Interviewer: How does a small protein hold on to a surface that mixes greasy side chains, charged groups and exposed backbone? That is the problem at this site on BioD, the ATP-dependent dethiobiotin synthetase from Corynebacterium.

The target sequence is: MPFLFVSGTGTGVGKTFSTAVLVRYLADQGHDVLPVKLVQTGELPGEGDIFNIERLTGIAGEEFARFKDPLAPNLAARREGVEPIQFDQIISWLRGFDDPDRIIVVEGAGGLLVRLGEDFTLADVASALNAPLVIVTSTGLGSLNAAELSVEAANRRGLTVLGVLGGSIPQNPDLATMLNLEEFERVTGVPFWGALPEGLSRVEGFVEKQSFPALDAFKKPPAR

The starting minibinder is: GPKTMKEKADEFQAAMMAVMDDHKGEFVSFATFNEAFALLQQDNPGITVQELFDFAAREAAKQ

Backbone model:
Amino acid sequence: MPFLFVSGTGTGVGKTFSTAVLVRYLADQGHDVLPVKLVQTGELPGEGDIFNIERLTGIAGEEFARFKDPLAPNLAARREGVEPIQFDQIISWLRGFDDPDRIIVVEGAGGLLVRLGEDFTLADVASALNAPLVIVTSTGLGSLNAAELSVEAANRRGLTVLGVLGGSIPQNPDLATMLNLEEFERVTGVPFWGALPEGLSRVEGFVEKQSFPALDAFKKPPAR
Amino acid sequence: GPKTMKEKADEFQAAMMAVMDDHKGEFVSFATFNEAFALLQQDNPGITVQELFDFAAREAAKQ
Repeated sequence: MPFLFVSGTGTGVGKTFSTAVLVRYLADQGHDVLPVKLVQTGELPGEGDIFNIERLTGIAGEEFARFKDPLAPNLAARREGVEPIQFDQIISWLRGFDDPDRIIVVEGAGGLLVRLGEDFTLADVASALNAPLVIVTSTGLGSLNAAELSVEAANRRGLTVLGVLGGSIPQNPDLATMLNLEEFERVTGVPFWGALPEGLSRVEGFVEKQSFPALDAFKKPPAR
Repeated sequence: GPKTMKEKADEFQAAMMAVMDDHKGEFVSFATFNEAFALLQQDNPGITVQELFDFAAREAAKQ
């Protein structure tokens, strides 16, 4: 049962739109795809990333937890006075979606080492499921460092990073941003898939023109 | 006189914007970068990516 995690170098890097692109791509390849948002913070009921993914892809997803305040998940739970998320609960919940023909695309909150509960991170959840990652990065000044740190943190924990994806690039990129496009693969040691142009509002026409070979090999038939 | 590195960098940015406009609605990738750089090379024989890196680093150090 394949899980695919989508993490980011930080907040606001284009993780949700990137997740929608990957979900639509896999669905267009004929897979049964379930988008999942582990923890949503700081959004009103009926709003947030899982609803945006549904709007962009036409594919409804699932959400494990939601907290009112726009804080890190462990802090948001504390401020609301509720029990922090428990590791075994989130793992059991995710495994409840097991289906031999399904790909579960899990969008994290914040970056790879975000505290989802008091004693575990997104990285710990991915590790427990033996799930590979896509890392979504910003593209401007400072982005090479942030991408390298994220991939290094994943590698240190034995996680597989399938590639790095730029979550947004301006229509008029400055020289530093342009040069980063040439450097992402070299400094991270993983494939750079490209950057999403700023201002896209739809995914279907966009994904028809794309190829993600690492995803095509992601779910191979059993040898026997 | 001969072109400055700033003028060549400005030409590269213009080439990049033109290539991105020709491929509107597509990923901006290493292939996009390479196409723009090839346009820059047509008008600036012998220019290297390293020269652009060195220029960007010098400009960043001034700030």

Designer: All the structures, and the binding outcomes drawn from them, are computed rather than measured. Each design makes one edit to the parent, meaning the best binder so far.

Interviewer: What does E26S do, in the loop after the binder's first helix?

Designer: The modelled interaction gets much weaker. E26 rests against target K209, while serine only grazes target P197 and Q210. The loop gains backbone hydrogen bonds to Q210, but binder F27 loses target F206, so the rearrangement may be a poor trade. The parent stays.

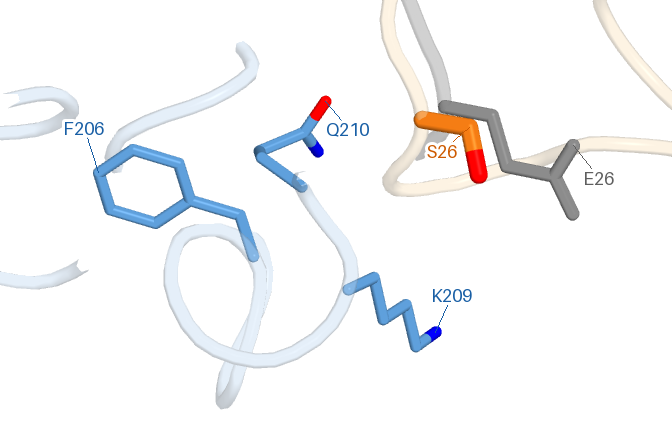
E26S is shown with the old side chain in gray, the new one in orange, and target F206, K209 and Q210 in blue. Only one of the repeated predictions is pictured each time, with dashes for its possible hydrogen bonds; the discussion ignores those that don't recur across predictions.

Interviewer: And E26W, at the same position?

Designer: Predicted affinity is far lower. A bulky ring replaces the glutamate beside target K209, and the binder has no reliable placement, so there are no new contacts to explain why. E26 is kept.

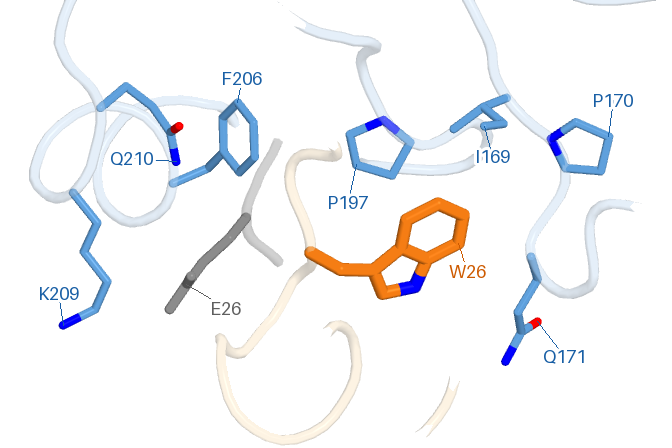
E26W is shown with target residues including P197, F206, K209 and Q210.

Interviewer: What about Q13Y, in the first helix?

Designer: It is predicted to weaken binding greatly. Binder Q13 hydrogen-bonds to the backbone of target P173 and lies against target M178. Tyrosine gives no dependable pose; perhaps its rigid ring cannot reproduce the amide's bonding geometry. Glutamine stays.

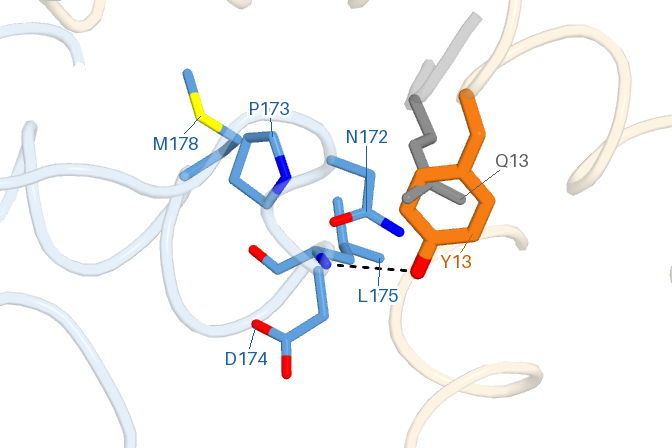
Q13Y appears with target N172, P173, D174, L175 and M178.

Interviewer: Back in the loop, how does F27L fare?

Designer: Predicted affinity is higher, and this design becomes the parent. Leucine keeps the ring's contacts with target G194, A195, L196 and F212, giving up L165, F206 and Q210. Binder Q13 gains a hydrogen bond to the backbone of target N172, and the backbone of binder G25 bonds to Q210, although binder E26 leaves target K209. A smaller hydrophobe may let the loop settle better.

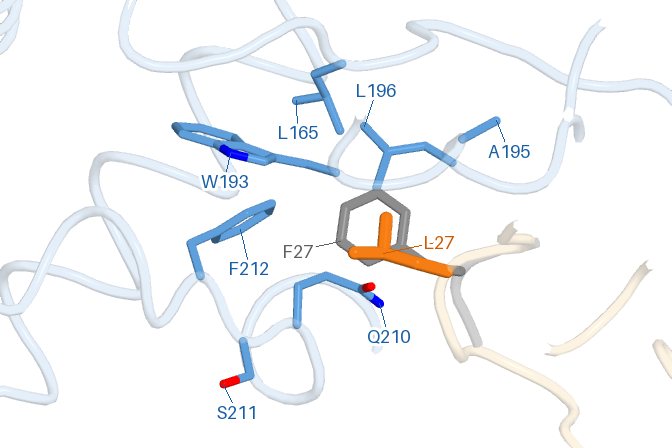
F27L is drawn with target residues including L165, A195, L196, Q210 and F212.

Interviewer: What happens with F55H, in the third helix?

Designer: The modelled interaction becomes far weaker. F55 leans on target L175, whereas histidine finds no lasting partner. Despite some new contacts elsewhere, binder F12 loses target L175 and M178, and binder Q13 loses its bond to target N172. The more polar ring probably unsettles a shared hydrophobic cluster, and F55 is retained.

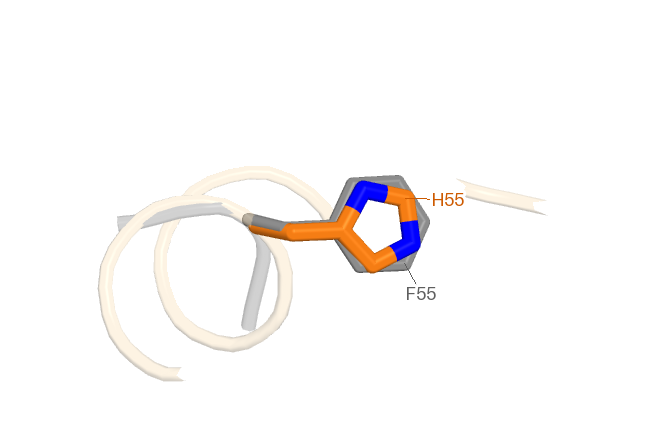
F55H is shown with the old binder laid onto the new pose and no target residue near enough to draw.

Interviewer: How does E26F compare with the parent?

Designer: It is predicted to weaken binding, so glutamate remains. In this parent E26 only brushes target P197 and Q210. Phenylalanine does likewise and skims target F206, while the backbone of binder L27 gains a hydrogen bond to Q210. Those contacts don't explain the drop, though a largely exposed position may suit a charge better than a greasy ring.

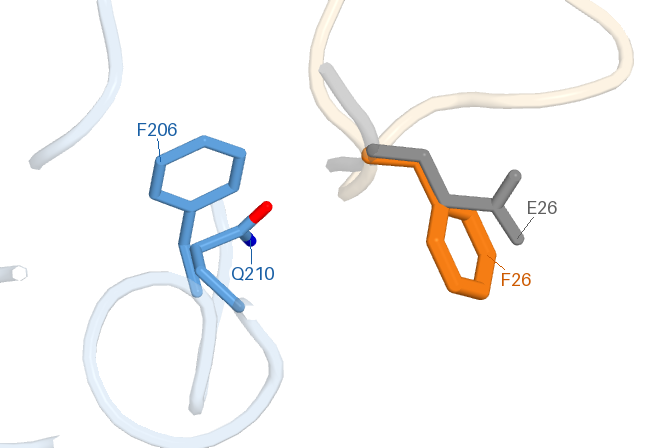
E26F appears with target F206 and Q210.

Interviewer: What does M20H do in the first helix?

Designer: Predicted affinity is much lower. Methionine lies against target Q171 and P173, and with histidine the binder's placement is uncertain. A flexible, nonpolar chain plausibly fits this target loop better than a ring. M20 stays.

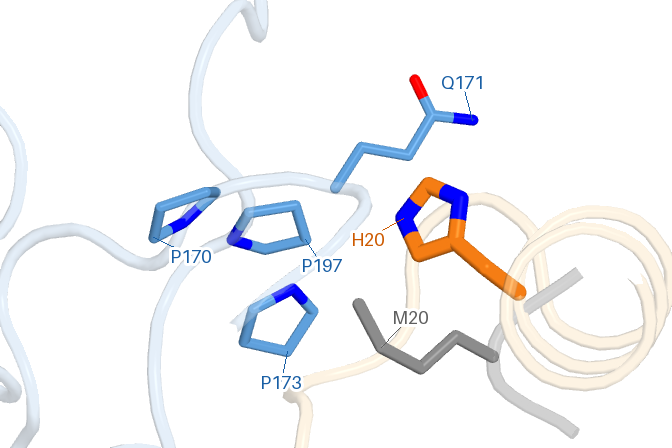
M20H is shown with target P170, Q171, P173 and P197.

Interviewer: And A56G, in the third helix?

Designer: That edit is predicted to weaken binding sharply. Alanine's methyl group touches target L175, and the glycine design has no trustworthy pose. Glycine removes the methyl and tends to loosen helices, and either effect could matter. The parent is unchanged.

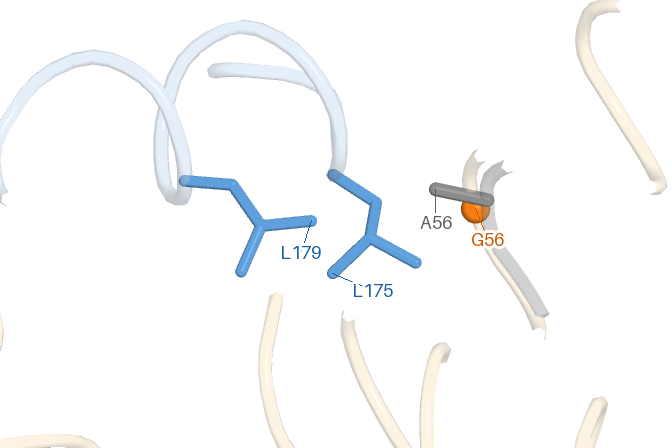
A56G is laid onto the earlier design's pose, with target L175 and L179.

Interviewer: In the second helix, what comes of F30L?

Designer: The modelled interaction gets stronger, and L30 joins L27 in the parent. Both phenylalanine and leucine sit against target E182, so the contacts leave the gain unexplained. A smaller aliphatic group may simply fit more easily beside that glutamate.

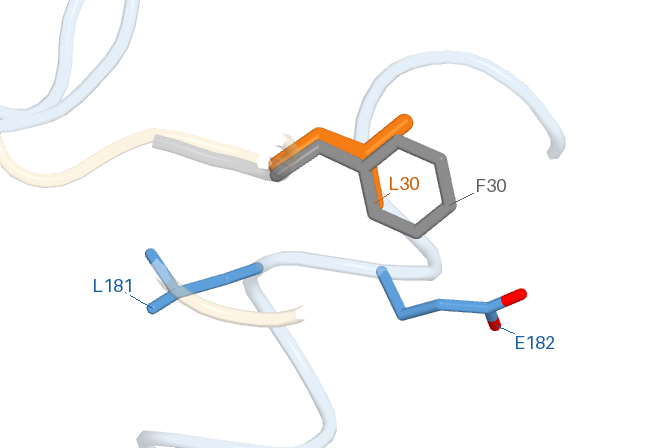
F30L is drawn with target L181 and E182.

Interviewer: What about K24T, in the loop?

Designer: Predicted affinity is about the same. Lysine hardly reaches target K209, while threonine bonds to it through the backbone. Binder E26 and L27 also gain contacts, but binder V28 loses target P197. The changes may offset each other, and the edit is not carried forward.

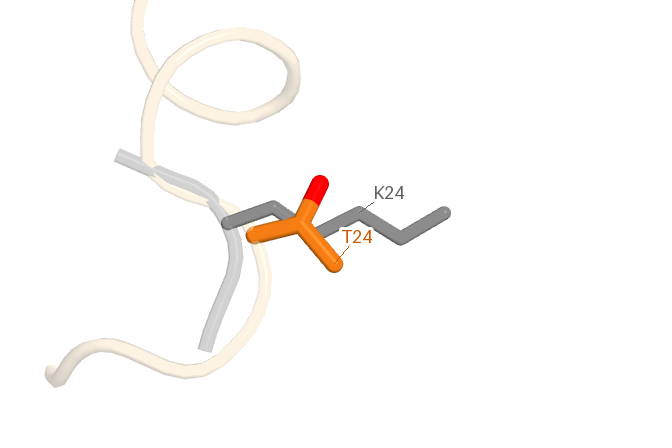
K24T is shown with no target residue close enough to draw.

Interviewer: How does F12Q fare, in the first helix?

Designer: It makes the modelled interaction much weaker. F12 covers target L175 and M178, and glutamine yields no convincing pose. A polar amide is probably a poor partner for those hydrophobic side chains. F12 stays.

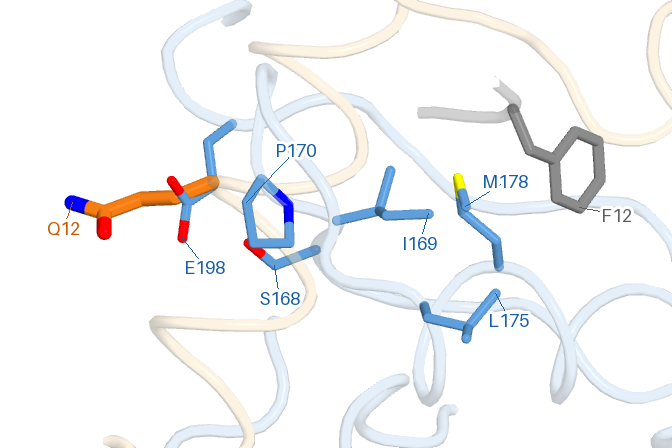
F12Q is laid onto the earlier design's pose, with target residues including I169, L175 and M178.

Interviewer: And F53K, in the third helix?

Designer: This edit is predicted to strengthen binding, and it enters the parent. Phenylalanine contacts target L179. Lysine keeps that contact, lies along target E183, and forms salt bridges with target E182 and E183. Its hydrocarbon stem seems to serve the leucine while its positive tip serves the acids. Elsewhere, the backbone of binder K24 bonds to target K209, while binder F12 and V28 lose target L175 and P197, respectively.

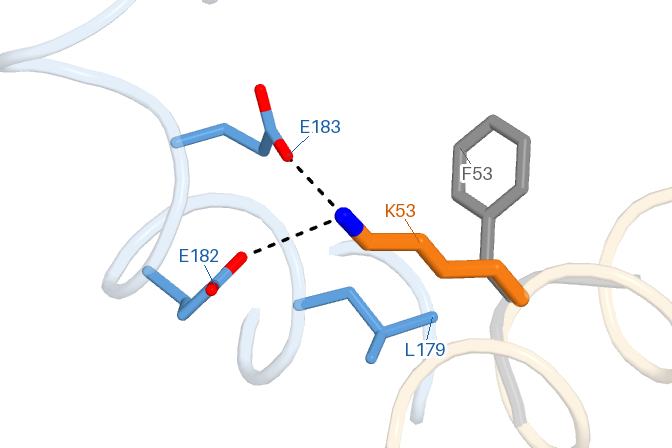
F53K appears with target L179, E182 and E183.

Interviewer: What does L30I change in the second helix?

Designer: The modelled interaction is essentially unchanged. Isoleucine meets target E182 just as leucine does, though binder F33 loses target L181. The position appears to tolerate either branching pattern, and the parent keeps leucine.

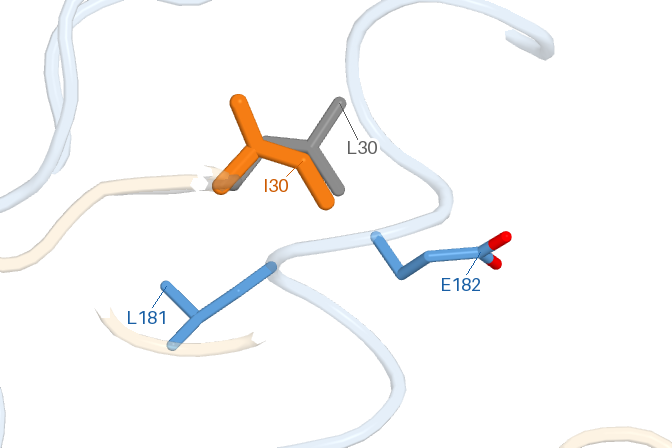
L30I is shown with target L181 and E182.

Interviewer: What happens with A56I, in the third helix?

Designer: Predicted affinity holds roughly level. Isoleucine keeps alanine's contact with target L175 and adds target A176. Binder F12 regains L175 and the binder's loop picks up contacts, but binder L52 loses L175. There seems to be room for a larger hydrophobe without a net benefit, so A56 stays.

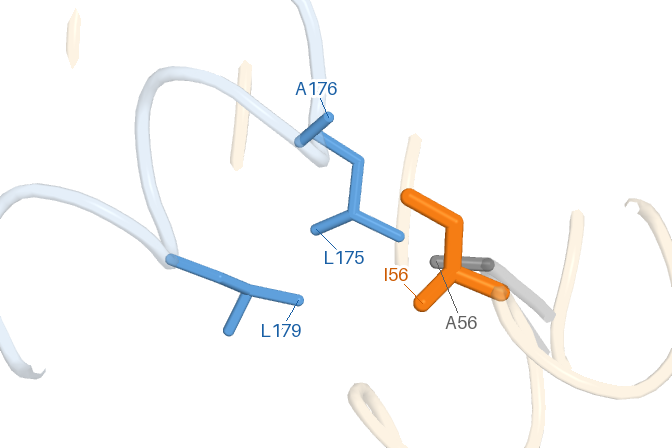
A56I is drawn with target L175, A176 and L179.

Interviewer: And M20F, in the first helix?

Designer: Predicted affinity is lower. Phenylalanine meets target Q171 and P173 as methionine does, and binder V28 gains target L181, so the contacts alone don't account for it. As with histidine, a rigid ring may follow this surface less well. M20 is kept.

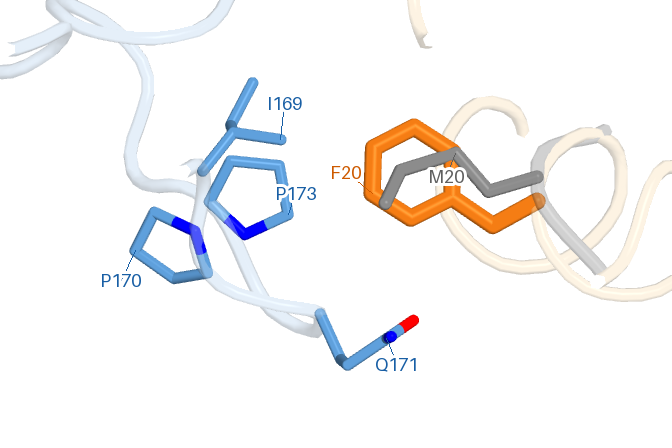
M20F appears with target I169, P170, Q171 and P173.

Interviewer: Which design ranks best overall?

Designer: The one carrying F27L, F30L and F53K. Its predicted affinity is far higher than the starting binder's, and its interface is modelled with confidence.

Its sequence is: GPKTMKEKADEFQAAMMAVMDDHKGELVSLATFNEAFALLQQDNPGITVQELKDFAAREAAKQ

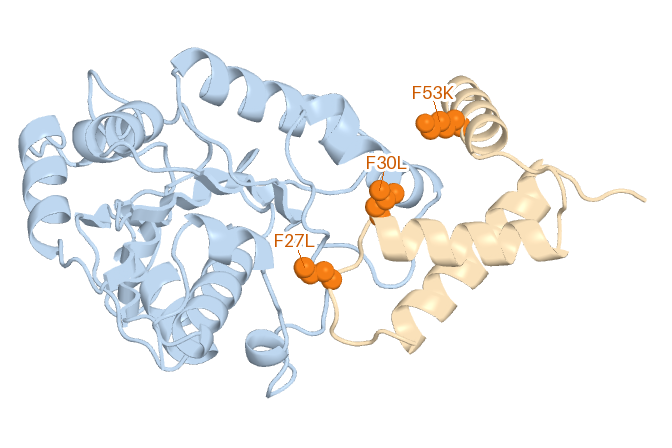
The whole final complex has the target in pale blue and the binder in pale orange, with side chains that differ from the start as orange spheres.

Interviewer: So what does this target want from a binder?

Designer: The predictions favor nonpolar cover over target L175 and M178, supplied by binder F12, M16, F33, L52, F55 and A56. Beside that patch, they favor glutamine at binder position 13, bonding to the backbone of target N172 and P173, and flexible methionine at 20. Near target E182 and E183, they prefer leucine or isoleucine at binder position 30 and lysine at 53, which combines packing with complementary charge.

In the binder's loop, they favor leucine at 27 against target L196 and F212, with binder V28 pairing backbone to backbone with target A195. Glutamate is preferred at 26, even though it makes little contact.

They argue against polar replacements at binder positions 12 and 55, glycine at 56, serine at 26, and the rings tried at 13, 20 and 26. Extra bulk or added contacts alone do not reliably raise predicted affinity; the side chain's shape and polarity need to suit the surface it faces.